Designing an antibody against a tRNA splicing endonuclease

The target is the tRNA splicing endonuclease of Metallosphaera yellowstonensis: MIETDLSHYLINLTSVKEGHYDDIVSKIIDGRIDEITDRLTELATNEENGWNKLVVYLDLRMRGKRLANSNIPNVVSVVDRSDKPTTFVMIASETRPINLVRLIKLLDLSKSLGVNVVLAIVDKYGDVTYYSLEEINLLK

The starting antibody Fv, numbered sequentially along each chain, is: VH: QVQLVESGGGVVQPGGSLRLSCAASGFTFEFYDMHWVRQVPGKGLEWVAIIINSLDFTYYADSVQGRFTISRDNSKKTLFLRMNSLRAEDTAVYYCAKNNPFPHYLDYWGQGTLVTVSS VL: DIQMTQSPSTLSASVGDRVTITCRASQGISDLFAWYQQKPGKAPKLLIYKISNLQSGVPSRFSGSGSGTEFTLTITSLQPEDFATYYCQQTKLPYTFGQGTKVEIK

Backbone model:
């Protein structure tokens, strides 16, 4: 259902501030799509991963998550009621390889920040699968 | 042989600006995170900032947030610290440092460059 | 921010002595912990990372232990070259260092 409603919005996220994501998603949820059509078009033309980021943003907002800018490309923060980051969500496409170096670095940073890591895989239909990731020490 | 050489320190008035450089050699610069750490002469160590190249991520100590900018030029193997709105308490020796293969542990440090903020 | 408190601040010992320096974190930091040595006029040198792992080139008389909020650096037979200031560091961002322990040889 959600992926069907979003299929005609092609999005490039490099030209959109993070507040634009939250505003766009709020207007979609409220049924005010006519107010954002030009922003969605500009977003879609400027970033290869823009549609996947919007899909994940929308899905997380519909699940009741509070979201913020992580300042890390293709990563969105889930925050608590105090806007403190609790989870980094790395956004990837089912059809593209995942950069393992970036993933390992994100896991290392997240351990240092005390936040969880989730990988969000978006398929070609806009369905999102979430994987919880953590470093384990089998000799502990 | 890993080498880190800081430059650009000097005397500057309060409210002034300064840019420090750190020339790196002897390792694959772009694979490692880089840090600035400072030390007031005769006092302890204070971590200042990190840049994580693979994540395009920077993080700063609260004492310098909004005034200092860490950056790097991978083609020139150079780390930078742009310091604005300098205060007397920013007076210190500034070291650049790199991670060991496990992030967050600083295995090689430069010899430092002195920044003095005085009127 | 996580405060790191070292004790003692200054320590006098003789060559051959066993020396113990402790460091306490204001909250749990997992294994995100290191020890550094700094000699006068020199940059710090990494001794131990992840609580107990010796950095390459560090003599085996140095060891680290601890967990949670309490960590210890031990020198089992103090040598003349070991007089220095020792710093602990926690590596949950933002990183913080202990105030240092100056080891003086007498």
């Amino acid at each position: 259902m959600i992926e069907t409603d979003l299929s005609h919005y092609l999005i490039n996220l490099t030209s959109v501030k993070e507040g634009h994501y939250d505003d766009i998603v709020s207007k979609i949820i409220d049924g005010r799509i006519d107010e954002i059509t030009d922003r969605l078009t500009e977003l879609a033309t400027n970033e290869e991963n823009g549609w996947n980021k919007l899909v994940v943003y929308l899905d997380l907002r519909m699940r009741g998550k509070r979201l913020a800018n992580s300042n890390i490309p293709n990563v969105v923060s889930v925050v608590d009621r105090s806007d403190k980051p609790t989870t980094f969500v790395m956004i990837a496409s089912e059809t593209r390889p995942i950069n393992l170096v970036r993933l390992i670095k994100l896991l290392d940073l997240s351990k240092s920040l005390g936040v969880n890591v989730v990988l969000a895989i978006v398929d070609k239909y806009g369905d999102v699968t979430y994987y919880s990731l953590e470093e384990i020490n089998l000799l502990k | 042989q890993v080498q880190l050489v800081e430059s650009g320190g000097g005397v500057v008035q309060p409210g002034g600006s300064l840019r420090l450089s750190c020339a790196a050699s002897g390792f694959t610069f772009e694979f490692y995170d880089m840090h600035w750490v400072r030390q007031v002469p005769g006092k302890g160590l204070e971590w200042v900032a990190i840049i994580i190249n693979s994540l395009d991520f920077t993080y700063y100590a609260d004492s310098v947030q909004g005034r200092f900018t860490i950056s790097r030029d991978n083609s020139k193997k150079t780390l930078f610290l742009r310091m604005n709105s300098l205060r007397a308490e920013d007076t210190a020796v500034y070291y650049c440092a790199k991670n060991n293969p496990f992030p967050h542990y600083l295995d090689y440090w430069g010899q430092g460059t002195l920044v003095t903020v005085s009127s | 921010d996580i405060q790191m408190t070292q004790s003692p601040s200054t320590l006098s010992a003789s060559v051959g002595d066993r020396v113990t320096i402790t460091c306490r974190a204001s909250q749990g930091i997992s294994d995100l912990f290191a020890w550094y040595q700094q000699k006068p006029g020199k940059a710090p040198k990494l001794l131990i990372y992840k609580i107990s792992n010796l950095q390459s080139g560090v003599p085996s008389r140095f060891s680290g232990s601890g967990s949670g909020t309490e960590f210890t650096l031990t020198i089992t037979s103090l040598q003349p070259e070991d007089f220095a200031t020792y710093y602990c560091q926690q590596t949950k961002l933002p990183y913080t260092f202990g105030q240092g322990t100056k080891v003086e040889i007498k």

All structures and binding effects here come from computation, not measurement.

Q: What does heavy Y32->D do? This CDR-H1 tyrosine has no steady contact with the target.

A: The modelled interaction gets stronger, and the variant becomes the running best. The aspartate makes no steady contact either, but neighbouring heavy F31 gains a backbone hydrogen bond to target K105. A negative charge near that lysine may help, or the loop may settle differently.

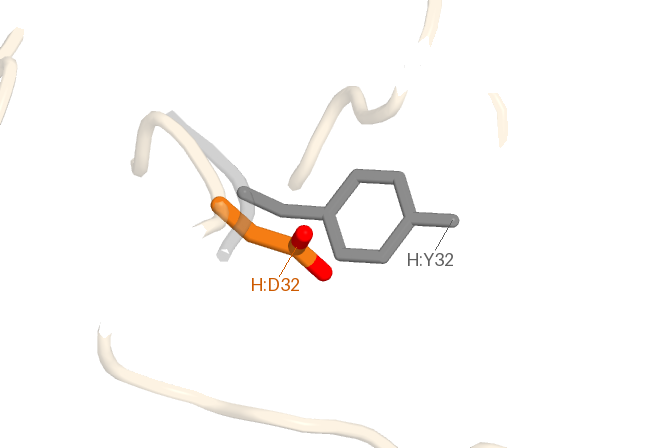
Heavy Y32->D, with the old side chain gray and the new one orange; target residues, blue in these close-ups, are too distant to appear. These views use one predicted model apiece and draw its polar contacts as dashes; the discussion ignores those that don't recur across predictions.

Q: How does light L32->G fare? The CDR-L1 leucine rests against target K111.

A: It weakens the modelled interaction and is dropped. Glycine loses the contact, suggesting that the lysine's long hydrocarbon stem benefits from a nonpolar neighbour.

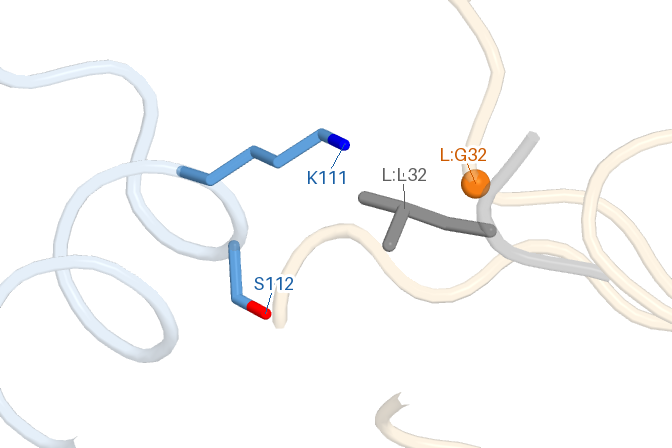
Light L32->G beside target K111 and S112.

Q: What about heavy D56->E + F57->L + Y59->I? In CDR-H2, D56 touches target P73, F57 lies against I72 and L109, and Y59 against L113.

A: The modelled interaction gets weaker. Heavy E56 still meets P73, but L57 now touches target L13 and I72, while I59 moves to Y9 and L13. Heavy I52 also loses L109, and heavy F31 its bond to K105. New contacts around target Y9 apparently do not repay leaving the helix leucines.

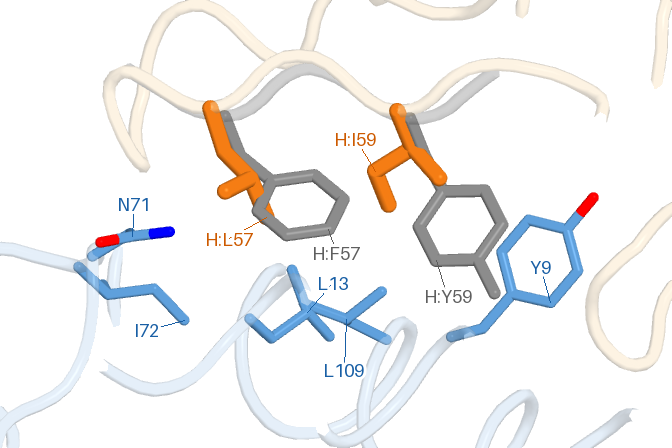
Heavy F57->L and Y59->I near target Y9, L13, I72 and L109, with the old binder overlaid on the new pose.

Q: What happens with heavy F57->L + heavy P103->A + light Y95->Q? F57 covers target I72 and L109, P103 in CDR-H3 touches D108, and Y95 in CDR-L3 grazes S112.

A: The modelled interaction becomes far weaker, and no reliable binding arrangement emerges. Losing two aromatic rings and a loop-stiffening proline could be responsible, but their effects cannot be separated.

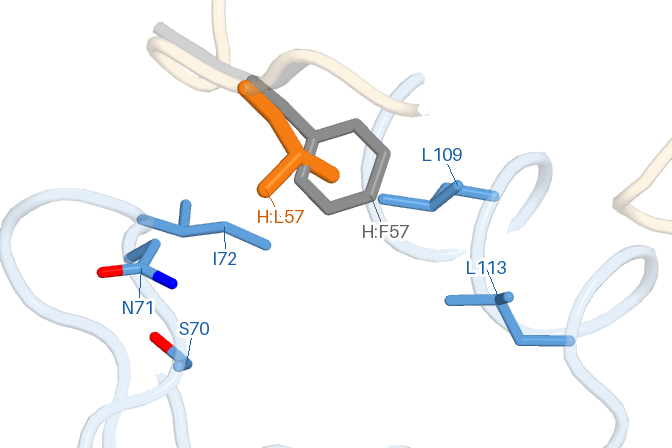
Heavy F57->L overlaid on the earlier pose, near target I72, L109 and L113.

Q: What comes of heavy S54->P + light L93->I? S54 in CDR-H2 has a backbone hydrogen bond with target R102. L93 in CDR-L3 hydrogen-bonds to S112 through backbone atoms and nestles against S112 and L113.

A: The result is a weaker modelled interaction. Light I93 preserves the leucine's contacts, whereas heavy P54 trades its bond for packing against target V101 and K105. Heavy N53 gains a backbone bond to K105, but heavy D56 leaves P73 and light K50 loses its salt bridge to target E135. Proline may reshape CDR-H2, though it is not tested alone.

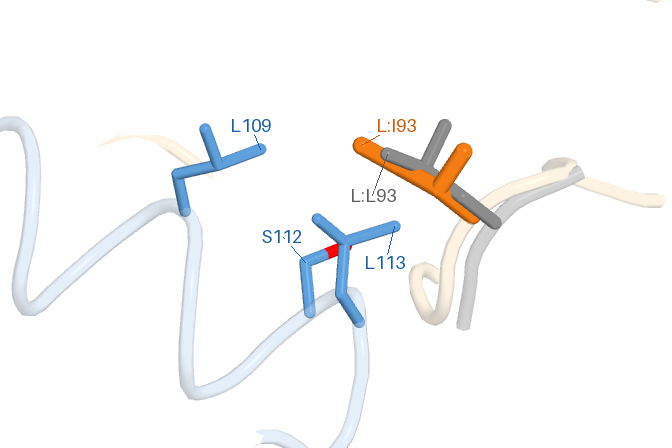
Light L93->I near target L109, S112 and L113, with the old binder overlaid on the new pose.

Q: How does heavy I52->F + light K92->Y turn out? I52 in CDR-H2 presses against target K105 and L109, while K92 in CDR-L3 only brushes K111 and S112.

A: The modelled interaction weakens sharply, leaving no dependable pose. A phenyl ring may not fit where isoleucine meets the helix, although the tyrosine could also contribute.

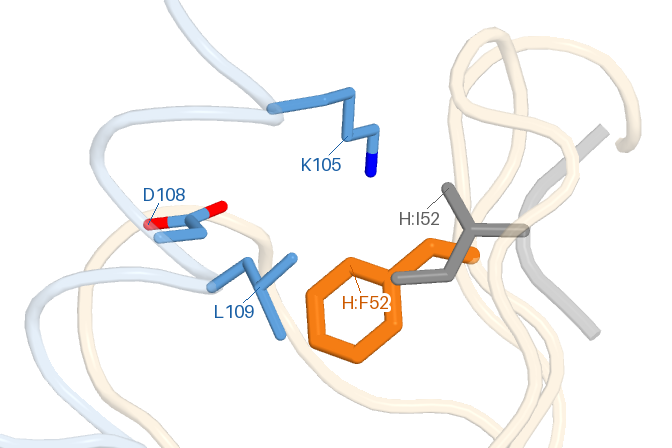
Heavy I52->F beside target K105, D108 and L109.

Q: What is the effect of heavy D56->N + N100->G? D56 touches target P73, and N100 in CDR-H3 makes slight contact with K105.

A: This pair strengthens the modelled interaction and is carried forward. Heavy N56 sits against target N71 and hydrogen-bonds to its backbone, while G100 has no steady contact. Heavy F57 gains target L113, although heavy H104 loses packing on D108. Unlike aspartate, asparagine can donate a side-chain hydrogen bond, which may suit this target loop; the glycine's share is unknown.

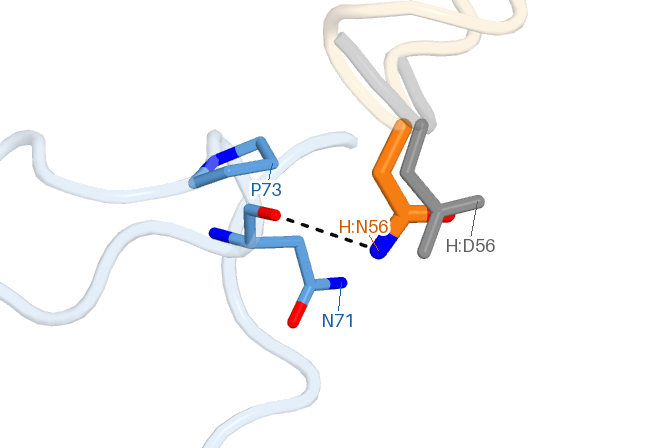
Heavy D56->N near target N71 and P73, with the old binder overlaid on the new pose.

Q: What does heavy I52->N + light D31->R + light L93->I bring? I52 contacts target L109, D31 in CDR-L1 forms a salt bridge with K111, and L93 holds S112 and L113.

A: A much weaker modelled interaction, with no trustworthy pose. Arginine would put a positive charge beside K111, and asparagine a polar group against L109. Either seems a likelier cause than light I93, which preserved its contacts earlier.

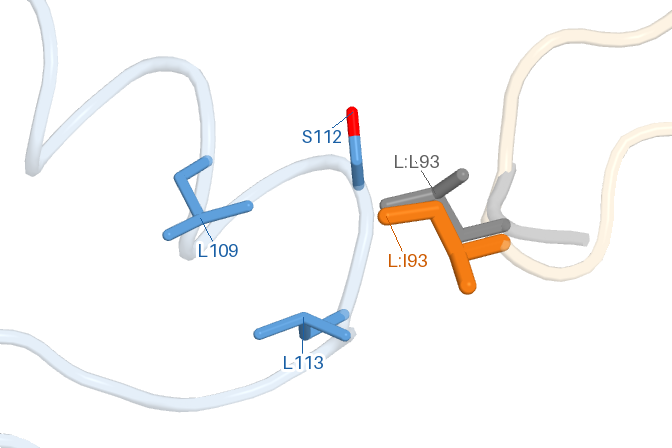
Light L93->I beside target L109, S112 and L113.

Q: And heavy F31->A? This CDR-H1 residue has a backbone hydrogen bond with target K105.

A: The modelled interaction is essentially unchanged, so the running best stays. Alanine only skims K105, suggesting that neither the ring nor that bond contributes much.

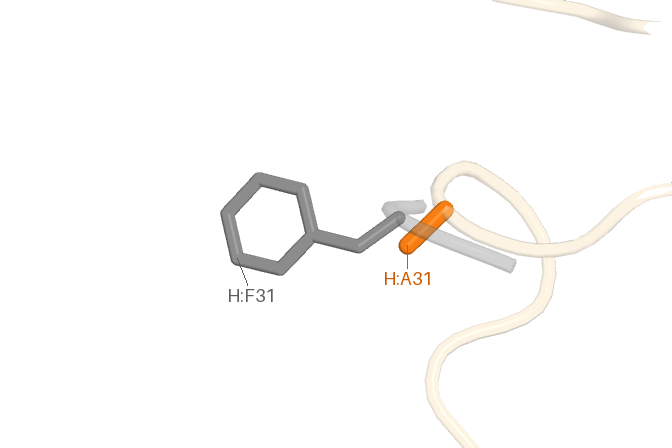
Heavy F31->A, with no target residue near enough to draw.

Q: How does heavy D33->A + H104->I perform? D33 in CDR-H1 forms a salt bridge with target K105. H104 in CDR-H3 hydrogen-bonds to the backbone of D108 and touches S112.

A: The modelled interaction gets weaker. The antibody adopts a different pose, with heavy A33 making no steady contact and I104 lying against target D108, L109 and S112. Nonpolar packing may not make up for two polar links lost without replacement.

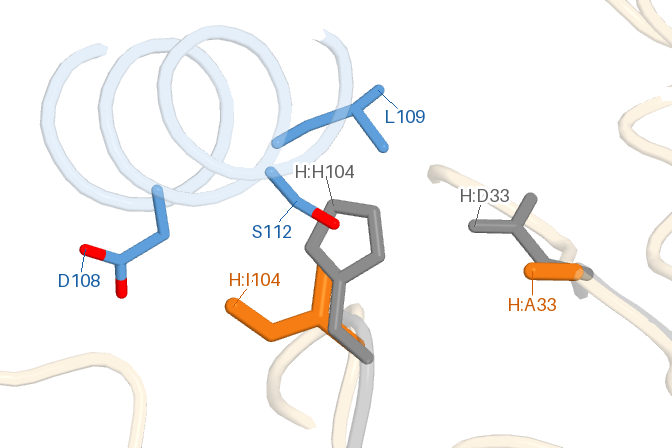
Heavy H104->I and D33->A near target D108, L109 and S112, with the old binder overlaid on the new pose.

Q: What follows from heavy D33->Y + P103->N + H104->R? D33 pairs with target K105, P103 touches D108, and H104 contacts D108 and S112.

A: Again the modelled interaction weakens. The pose shifts: heavy Y33 merely rests on K105, and N103 loses contact. Heavy R104 forms salt bridges with target D108 and E135 but approaches the positive K111. CDR-H2 also loses contacts with target R102, L106 and N71. Repulsion and displacement may outweigh the new charge pairs.

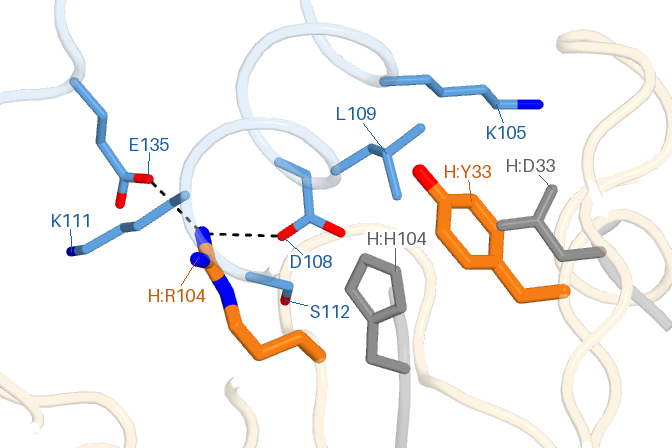
Heavy H104->R and D33->Y near target K105, D108, K111 and E135.

Q: What about heavy F57->V + Y59->N? Both rings now lie against target Y9 and L113, and F57 also reaches L109.

A: The modelled interaction loses strength. Heavy V57 touches target I72 and L109, while N59 scarcely reaches H8. Both give up Y9 and L113, so the smaller side chains probably cover too little of this hydrophobic patch.

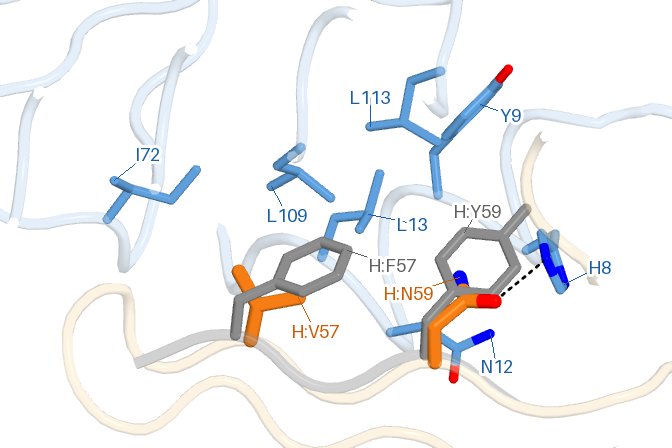
Heavy F57->V and Y59->N near target H8, Y9, I72, L109 and L113.

Q: What happens with heavy F57->W + light Q27->K + light T91->E? F57 contacts target Y9, L109 and L113, Q27 in CDR-L1 has no steady partner, and T91 in CDR-L3 has a backbone hydrogen bond with S112.

A: The modelled interaction comes out weaker. Light K27 remains unengaged and E91 keeps the bond. Heavy W57 lies against target N71, I72 and L109, while heavy N56 loses N71 and Y59 loses L113, although heavy H104 regains packing on D108. The larger ring may displace its neighbours, but the two new charges could also matter.

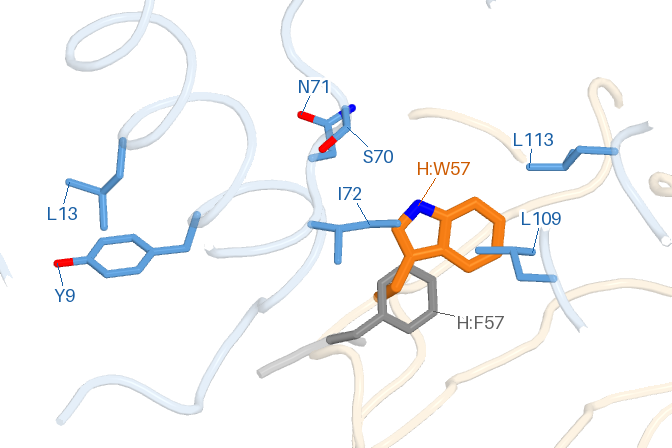
Heavy F57->W near target N71, I72, L109 and L113.

Q: How does heavy F29->S + D33->L + N99->E fare? D33 forms its salt bridge with target K105, while F29 in CDR-H1 and N99 in CDR-H3 have no steady target contact.

A: The modelled interaction gets stronger, making this the running best. None of the new residues touches the target steadily. Instead, heavy E30 and D32 form salt bridges with K105, and heavy S54 hydrogen-bonds to it. The backbone bonds of heavy F31 and S54 are lost, as is heavy L55's contact with target L106. CDR-H1 may rearrange to give K105 two acidic partners in place of one, though no single mutation can be credited.

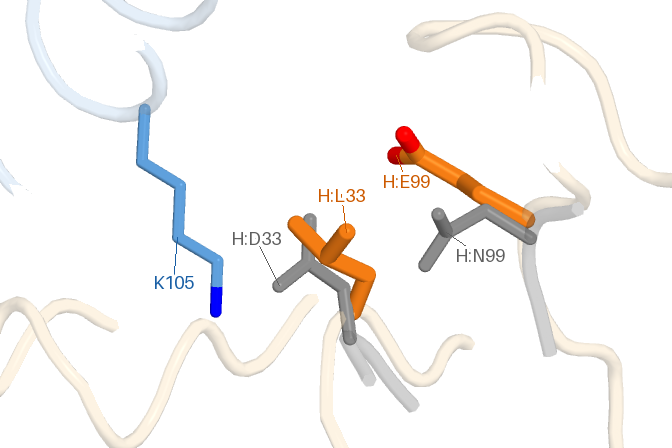
Heavy D33->L and N99->E near target K105.

The best design overall carries heavy F29->S + Y32->D + D33->L + D56->N + N99->E + N100->G, and its modelled interaction is far stronger than the starting antibody's: VH: QVQLVESGGGVVQPGGSLRLSCAASGFTSEFDLMHWVRQVPGKGLEWVAIIINSLNFTYYADSVQGRFTISRDNSKKTLFLRMNSLRAEDTAVYYCAKEGPFPHYLDYWGQGTLVTVSS VL: DIQMTQSPSTLSASVGDRVTITCRASQGISDLFAWYQQKPGKAPKLLIYKISNLQSGVPSRFSGSGSGTEFTLTITSLQPEDFATYYCQQTKLPYTFGQGTKVEIK

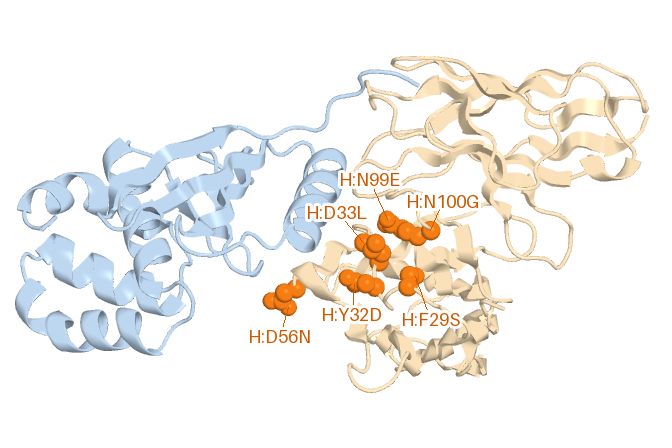
The final complex, with the target pale blue, the binder pale orange and side chains that differ from the start as orange spheres.

Q: What does this target want from a binder?

A: The predictions favor polar partners and snug hydrophobic cover along the target helix from R102 to L113. Target K105 suits nearby acids, here heavy E30 and D32; heavy D33 appears dispensable when others take over. Target K111 suits an acid at light 31 and a nonpolar side chain at light 32.

Heavy I52, L55, F57 and Y59 cover the hydrophobic patch of target I72, L109 and L113, while heavy P103 and H104 rest on D108. Light T91 and L93 hold target S112 through backbone hydrogen bonds. In the target's loops, N71 suits an amide at heavy 56, and E135 pairs with light K50.

The predictions argue against removing the light L32 side chain, leaving K105 without an acidic partner, or adding positive charge near K111. Every variant replacing heavy I52, F57, Y59, P103 or H104 also weakens the modelled interaction, although each carries other mutations too.